Design review of a minibinder against a Streptomyces tyrosine-type recombinase/integrase

The binder covered a broad surface of this Streptomyces tyrosine-type recombinase/integrase, crossing several helices and the loops beside them. Arginines and lysines dotted that surface, among exposed tyrosines, polar side chains and small nonpolar patches.

Target sequence: MSKIYDDKRNTPPQQAELRRMIGNERFAPYASKWLTRQRHYAQGSVRAVNQVLNSLVFPALASRRMHSFTSTVVEDFIMSMDERSVGLASQQNAFDILRKILLDARRRGGIVEDPISGVIPPEYIPRKITIPTVDEINALKEVGSAELGVIINLMSGSGLRNGEAYAANTERMVADDVYRITEQIDGVSRKPARLKHRKHGEFRETPMPESVRDSLLRFVKDHGVDANGYLLRTQRSPHWAHTTLQYQWGAAKKRAGITKPLTAYSLRHFFASNCLCSGIPVTDVAEWMGHKDINMTFKIYRHLMPASIGRAAKLLNKGL

Starting binder, 63 residues: PREFRRLFSRYDDDERVRYFARLYDDYDNNPDIVYDILFYFLYDDGDDEQKLLARQIIDDLER

Predicted structure:
């Protein structure tokens, strides 16, 4: 009696039938159901995902049964977008959505083997970056607000992101030469938030040059901090937003007479360039800039690293 | 491209979507600043939704 019931329980035919039903479902109905389960997507994001599915994915894959997806099918799909002259950014969006749907079906038993295994994803790499000179950075600090000066110093000198610089705080100056990055201000909502891709309480540390440290202390002396130790605020808000930075940066650029295509983000490019030109290993730069994947730092900045076979041979010979 | 801007204008129901729509509208006046913000979301601080929207805008602008 118990063995017969145990054998029935150890062979769950309801699960096996469910897996066959999932595997037999066509991609378009499956994708639509999958999308309804994404509770974290805003309504506008759901519509944007549907546009990618309808314009790029469904024309090739809508009628394909889930169990028939293989890495070859995925590679052929990527090639079809390339043949249609779809831009790499849109190809990356289509691939990322397809991958999520296929791995969901695999996790639920509808696809047996990993359909993404060994597939090289399409990846958009940004255009060549523009690096500000020291003179341009100094000119911007000279004509800009004291608040903009804090952001310029933290981003160019210590490698903070925009939102991390908005969260500039005296309690984060944890040593004479170390700034601890624990949070950001969300540049849209103006609210404190944990670091992106980090758990609560996670942080990173970055070098704080003496000139950066001194500039922060001068700001505190001249302008004070709020009740929580934050340096930056506006007349109407306790925190900066991206729009605050956009207006301040644009005004400073115009007053400094800078016509070069410099952006506030170029300040992080300057930090990376300064580190790499000074011989700091790219692994340290990636850590300090908060890149989880060292390959990201390498792909963005590899042209700044002096690399040639002839130069490498000379360096290696010194160690022999 | 124009379809992406129309999507934003019809279904703008949170601050992040409206912010991306304003970036698209501001492109002709501030192209370098718009790209800086798009790259910021792509490579530094974007969640999956922000990256999706940033890539759609970039591809549309570069066509």
């Amino acid at each position: 009696m118990s063995k017969i019931y145990d054998d029935k329980r150890n062979t769950p035919p309801q699960q096996a039938e469910l897996r066959r039903m999932i595997g037999n479902e066509r991609f378009a109905p499956y994708a639509s159901k999958w999308l309804t389960r994404q509770r974290h997507y805003a309504q506008g994001s759901v519509r944007a995902v549907n546009q990618v599915l309808n314009s790029l994915v469904f024309p090739a894959l809508a009628s394909r049964r889930m169990h028939s997806f293989t890495s070859t099918v995925v590679e052929d799909f990527i090639m079809s977008m390339d043949e249609r002259s779809v831009g790499l950014a849109s190809q990356q969006n289509a691939f990322d959505i397809l991958r999520k749907i296929l791995l969901d079906a695999r996790r639920r038993g509808g696809i047996v083997e990993d359909p993404i295994s060994g597939v090289i994803p399409p990846e958009y790499i940004p255009r060549k970056i523009t690096i500000p000179t020291v003179d341009e950075i100094n000119a911007l600090k000279e004509v800009g607000s004291a608040e903009l000066g804090v952001i310029i110093n933290l981003m160019s000198g210590s490698g903070l992101r925009n939102g991390e610089a908005y969260a500039a705080n005296t309690e984060r100056m944890v040593a004479d030469d170390v700034y601890r990055i624990t949070e950001q201000i969300d540049g849209v909502s103006r609210k404190p938030a944990r670091l992106k891709h980090r758990k609560h309480g996670e942080f990173r540390e970055t070098p704080m040059p003496e000139s950066v440290r001194d500039s922060l202390l001068r700001f505190v002396k001249d302008h004070g901090v709020d009740a929580n130790g934050y340096l930056l605020r506006t007349q109407r808000s306790p925190h900066w937003a991206h729009t605050t930075l956009q207006y301040q940066w644009g005004a400073a650029k115009k007053r400094a007479g800078i016509t070069k295509p410099l952006t506030a983000y170029s300040l992080r490019h300057f930090f990376a360039s300064n580190c790499l030109c000074s011989g700091i290993p790219v692994t340290d730069v990636a850590e300090w800039m908060g890149h989880k994947d060292i390959n990201m730092t390498f792909k963005i900045y590899r042209h700044l690293m002096p690399a040639s076979i002839g130069r490498a041979a000379k360096l290696l010979n010194k160690g022999l | 491209p124009r379809e992406f801007r129309r999507l934003f204008s019809r279904y703008d129901d949170d601050e992040r979507v409206r912010y991306f729509a304003r970036l698209y509208d501001d492109y002709d006046n501030n192209p370098d600043i718009v790209y800086d913000i798009l790259f910021y979301f792509l490579y530094d601080d974007g969640d999956d939704e922000q990256k999706l929207l940033a890539r759609q805008i970039i591809d549309d602008l570069e066509r």

The starting binder made most of its contacts through helix 3, helix 4 and the loop joining them. Helix 3 lay against target P126, T263 and Y265, the loop reached target R161, and helix 4 ran past target A48, A89 and N93. All structures here were modelled, and every stated effect on binding came from a computed interface score rather than an experiment. Each mutant was made from, and compared with, the working design, meaning the best one up to that point.

Mutant 1. Y19K replaced a helix 2 tyrosine that rested on target V188 and H242. The score was essentially unchanged, and the tyrosine stayed. The lysine kept V188 but lost H242. Elsewhere, binder D45 gained a salt bridge to target K196 while binder D44 lost a hydrogen bond to target H291, among other changes that may have offset one another.

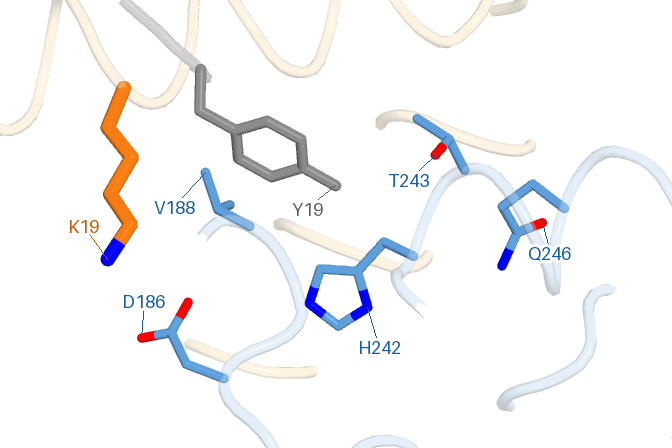
Binder Y19K beside target V188 and H242, with the old side chain gray, the new one orange and target residues blue. The close-ups each come from a single predicted structure, whose polar contacts are dashed; the text goes by what most predictions agree on, which may be fewer bonds.

Mutant 2. D44G removed a loop aspartate that formed salt bridges with target R161 and R268 and hydrogen bonds with target Y265 and H291. The mutant was inferior by the score and could not be placed reliably on the target. Glycine offered no carboxylate to this basic site, which probably cost the binder an anchor.

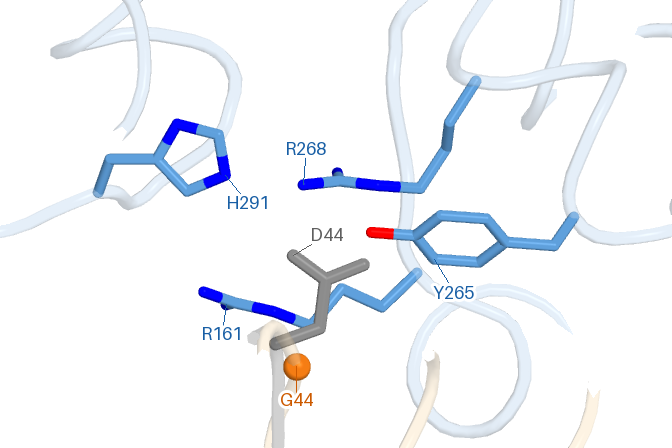
Binder D44G, overlaid on the earlier pose, with target R161, Y265, R268 and H291.

Mutant 3. L52P changed a helix 4 leucine that lay against target A48 and N93 and hydrogen-bonded to N93 through its backbone. By the score, proline was inferior. No dependable binding mode emerged. Lacking an amide hydrogen, proline probably disturbed the helix as well as removing the leucine's nonpolar contact.

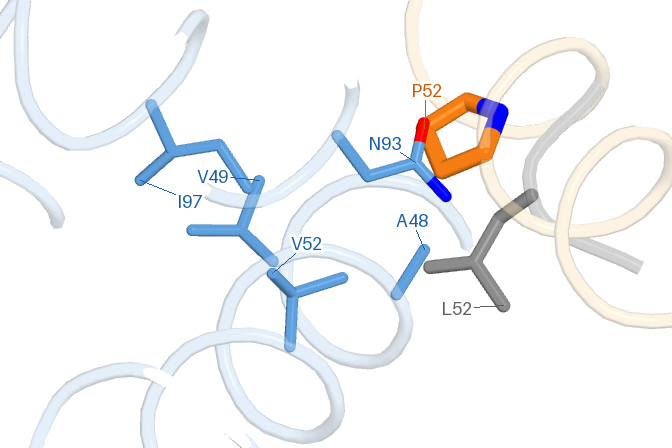
Binder L52P near target A48, N93 and I97.

Mutant 4. R63F put an aromatic ring at the binder's C-terminus, where the arginine had no lasting contact with the target. The replacement proved inferior by the score. The binder's placement became uncertain, and no lost contact of the arginine explained why.

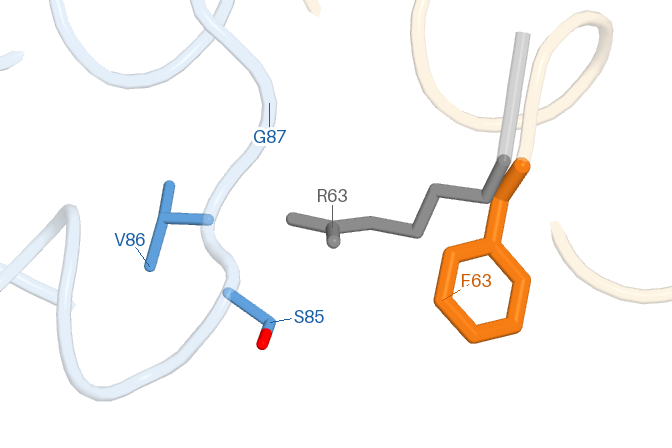
Binder R63F with target S85, V86 and G87.

Mutant 5. R63I gave the same free terminal position a branched aliphatic side chain. The score rated it inferior, and the complex was again poorly defined. Both hydrophobic replacements removed a positive charge, so charge or solvent exposure may have mattered here.

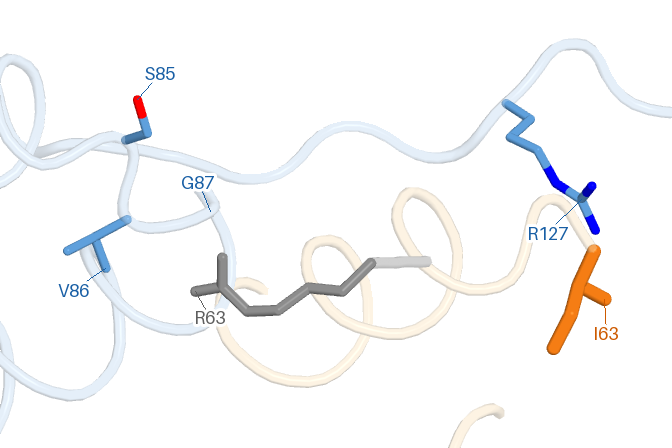
Binder R63I, overlaid on the earlier pose, with target S85, V86, G87 and R127.

Mutant 6. D45Y exchanged a loop aspartate that touched target K196 for tyrosine. This was inferior to the working design by the score. No trustworthy arrangement of the two chains was found. A small acid plausibly suited the tight loop and the nearby lysine better than a bulky neutral ring.

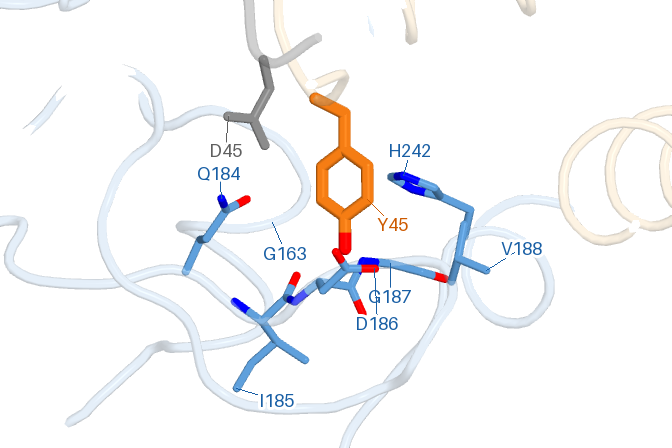
Binder D45Y, overlaid on the earlier pose, with target Q184, D186, V188 and H242.

Mutant 7. Y40D replaced a helix 3 tyrosine that leaned on target R161 and Y265. Superior by the score, it became the working design. The aspartate only grazed Y265. Binder E15 gained contact with target V188 and binder D59 a hydrogen bond to the backbone of target A89, while binder G46 lost its bond to target H197. A negative charge may have suited the surroundings of target R161, although the new residue formed no salt bridge.

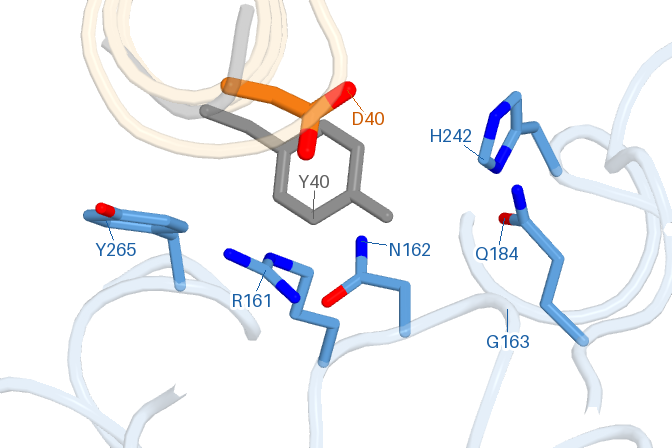
Binder Y40D near target R161, N162 and Y265.

Mutant 8. L7D placed an acid in helix 1, where the leucine sat against target Q51. This mutant was superior by the score and was carried forward. The aspartate scarcely reached Q51, and the binder shifted. Binder F8 settled against target R47 and A48, and binder D12 took over from D13 in a salt bridge to that arginine, while binder R10 and Y11 lost contacts there. The gain probably reflected this reseating more than any bond made by the aspartate.

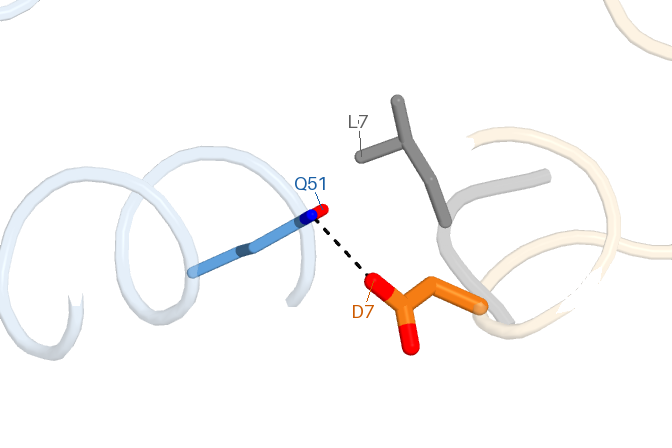
Binder L7D beside target Q51, with the old binder overlaid on the new pose.

Mutant 9. F39E changed a helix 3 phenylalanine that covered target P126 and R127. The result was inferior by the score. Glutamate kept contact with P126 but lost R127, despite their opposite charges. In this background it apparently did not make up for the ring's packing.

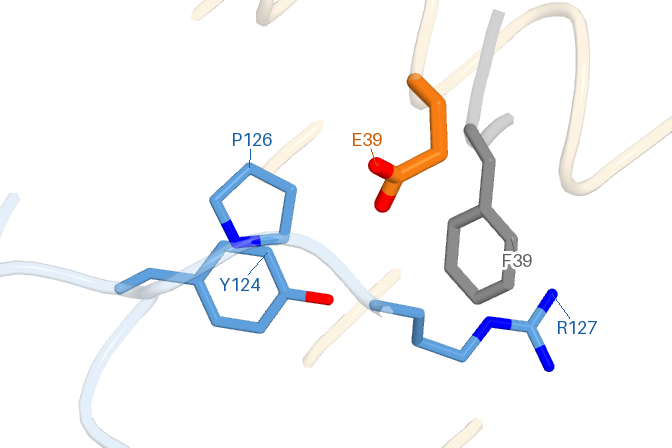
Binder F39E with target Y124, P126 and R127.

Mutant 10. D40Y, D45S, E49R and L52A were made together. In the working design, binder D40 hydrogen-bonded to target T263, binder D45 paired with target K196, binder E49 hydrogen-bonded to target S45, and binder L52 nestled among target A48, N93 and I97. The combination was far inferior by the score and had no reliable docked position. Removing acids, adding an arginine and trimming the leucine could all have contributed, but their effects could not be separated.

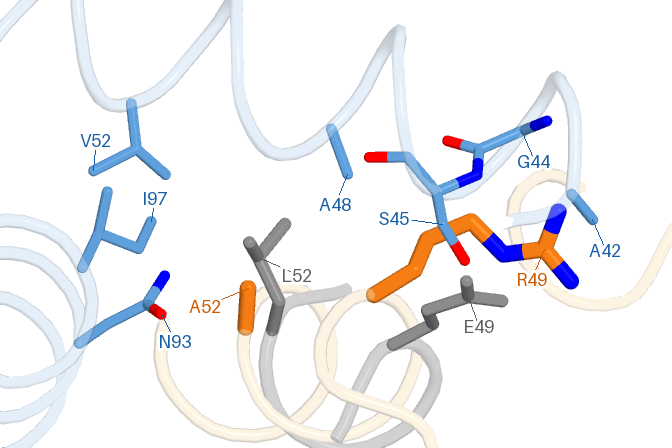
Binder E49R and L52A with target S45, A48, N93 and I97.

Mutant 11. I33W enlarged a helix 3 isoleucine that touched target Q246. By the score, it was far inferior. The tryptophan reached target L245 as well as Q246, but the binder moved. Binder D32 and D36 gained contacts nearby, while binder D12, D14 and E15 lost theirs with target R47, G44 and S189, respectively. The large ring may have tilted the binder away from those more distant partners.

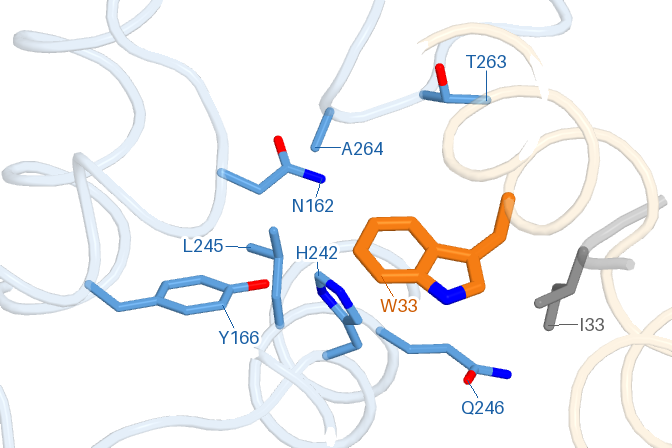
Binder I33W near target H242, L245 and Q246.

Mutant 12. F39E was combined with Q50Y, A54I and I57F in helix 4. Binder F39 lay on target P126 and R127, binder Q50 brushed target V188, and the other two had no persistent target contact. The score judged the set far inferior, and the binding geometry was unresolved. Added bulk may have disturbed the binder's own helix packing, though no single replacement could be blamed.

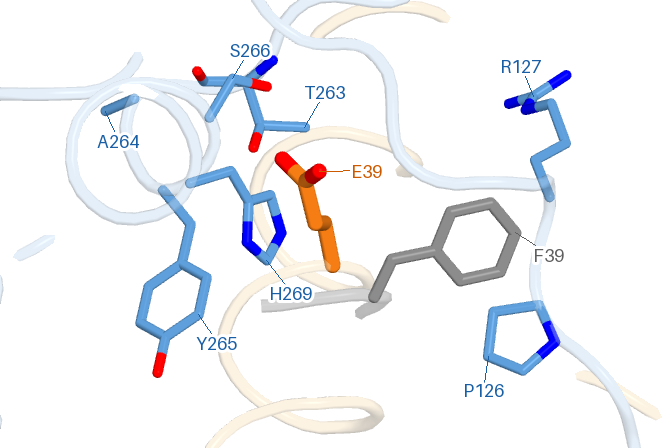
Binder F39E, overlaid on the earlier pose, with target P126, R127 and Y265.

Mutant 13. D7L, D32E, F39E and Q56M spanned helices 1, 3 and 4. Binder D7 skimmed target Q51, binder D32 had no steady partner, binder F39 met target P126 and R127, and binder Q56 hydrogen-bonded to the backbone of target A48. This mutant was far superior by the score, and all four replacements entered the working design. The restored leucine lay against target Q51, to which binder E3 now hydrogen-bonded. Binder E39 hydrogen-bonded to target Y124, binder M56 rested on target A48, and binder E32 remained free. Binder Y43 gained target I300, although binder L52 and E62 lost contacts. The new packing and hydrogen bonds plausibly helped, but none could be credited alone. F39E had been inferior by itself and D7L reversed an earlier gain, so either their effects depended on context or the other replacements outweighed them.

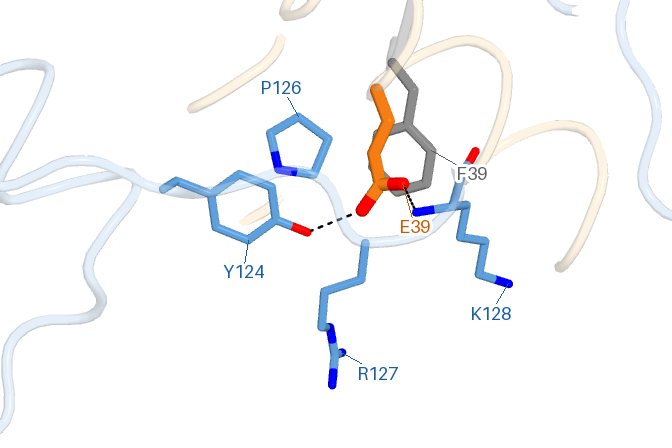
Binder F39E with target Y124, P126, R127 and K128.

Mutant 14. R55T shortened a helix 4 arginine that lay along target A89, hydrogen-bonded to target Q92 and N93, and formed a salt bridge with target D96. Threonine was far inferior by the score, leaving no credible model of the complex. Short and uncharged, it probably could not sustain that network.

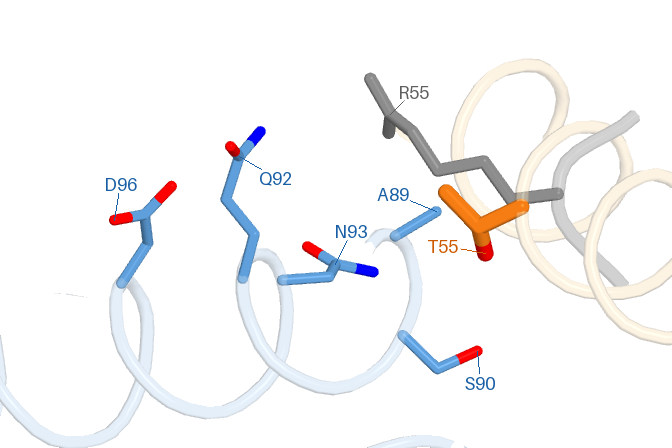
Binder R55T with target A89, Q92, N93 and D96.

Mutant 15. E49L replaced a helix 4 glutamate that touched target Y41 and hydrogen-bonded to target S45 and the backbone of target A42. The mutant came out inferior by the score. Leucine still touched S45 but made neither bond. Helix 3 gained contacts, while binder D14, E15 and Y19 lost some. This site at the start of a target helix seemed to prefer a hydrogen-bond acceptor.

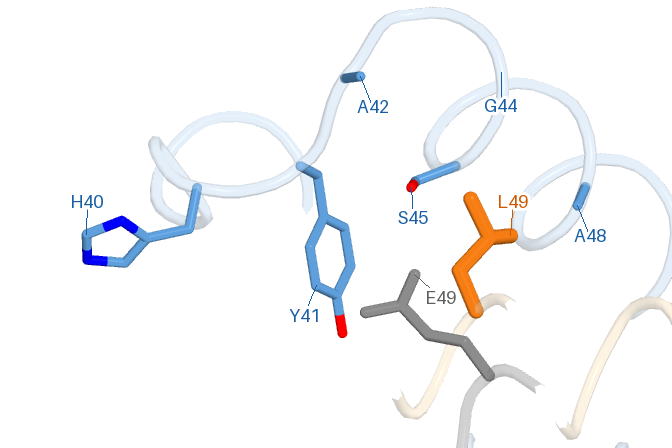
Binder E49L near target Y41, A42 and S45.

Mutant 16. K51R altered a helix 4 lysine in glancing contact with target N93. The two versions were about level by the score, and lysine was retained. Arginine only brushed target N93 and H197, while binder F41 lost target H242. Preserving the charge at a marginal position probably changed little.

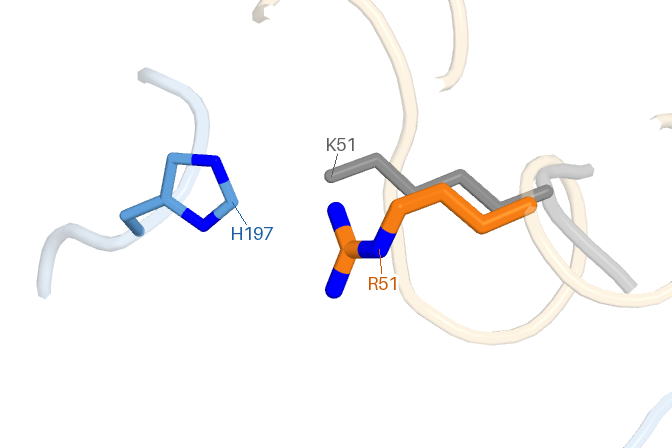
Binder K51R beside target H197.

Mutant 17. E3D shortened the helix 1 glutamate that touched and hydrogen-bonded to target Q51. The score showed no clear difference, so the working design stood. Aspartate kept both interactions, suggesting that either acid could reach the glutamine.

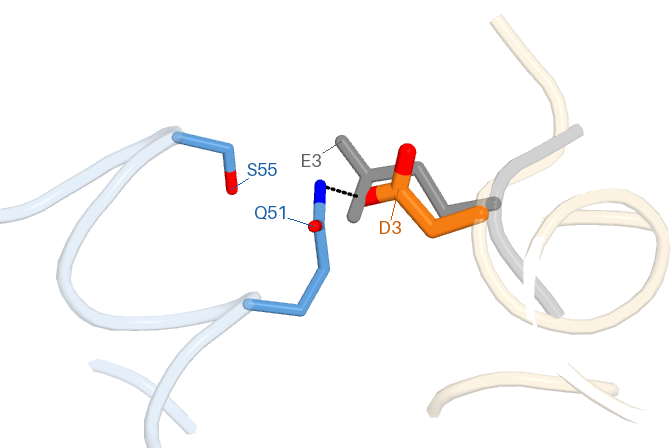
Binder E3D with target Q51 and S55.

The best design was mutant 13, far superior to the start by the score and with a confidently predicted interface. It carried D32E, F39E, Y40D and Q56M, position 7 having returned to leucine.

Final binder: PREFRRLFSRYDDDERVRYFARLYDDYDNNPEIVYDILEDFLYDDGDDEQKLLARMIIDDLER

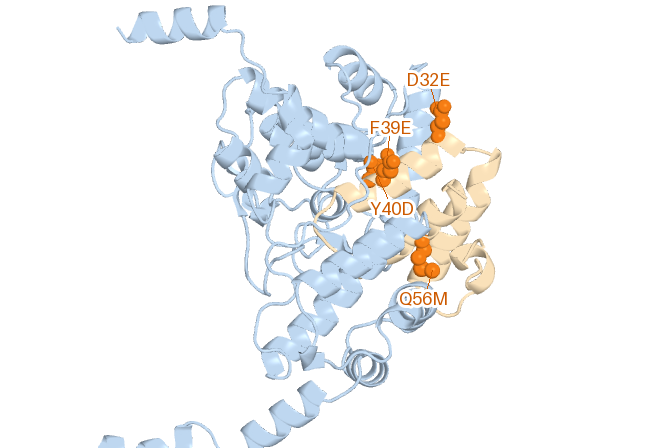
The whole final complex, with the target pale blue, the binder pale orange and side chains that differ from the start as orange spheres.

The predictions favored a binder with well-placed charges and moderately sized nonpolar contacts. On helix 4, they favored arginine at 55 for target Q92, N93 and D96, glutamate at 49 for target A42 and S45, and a helix-compatible leucine at 52 against target A48 and N93. In helix 3 and the following loop, they favored aspartates at binder 40, 44 and 45, facing the surface around target R161, K196 and Y265. Binder E39 against target Y124 and binder M56 against target A48 were supported only as part of a combination. Either acid served at binder 3, either lysine or arginine at 51, and either tyrosine or lysine at 19.

The predictions disfavored stripping the charged side chains from binder 44, 49 or 55, and likewise proline at 52, tyrosine at 45, tryptophan at 33 and a hydrophobic residue at 63. Extra local contact was a poor trade when the modelled binder also pulled away from target G44, R47 and S189.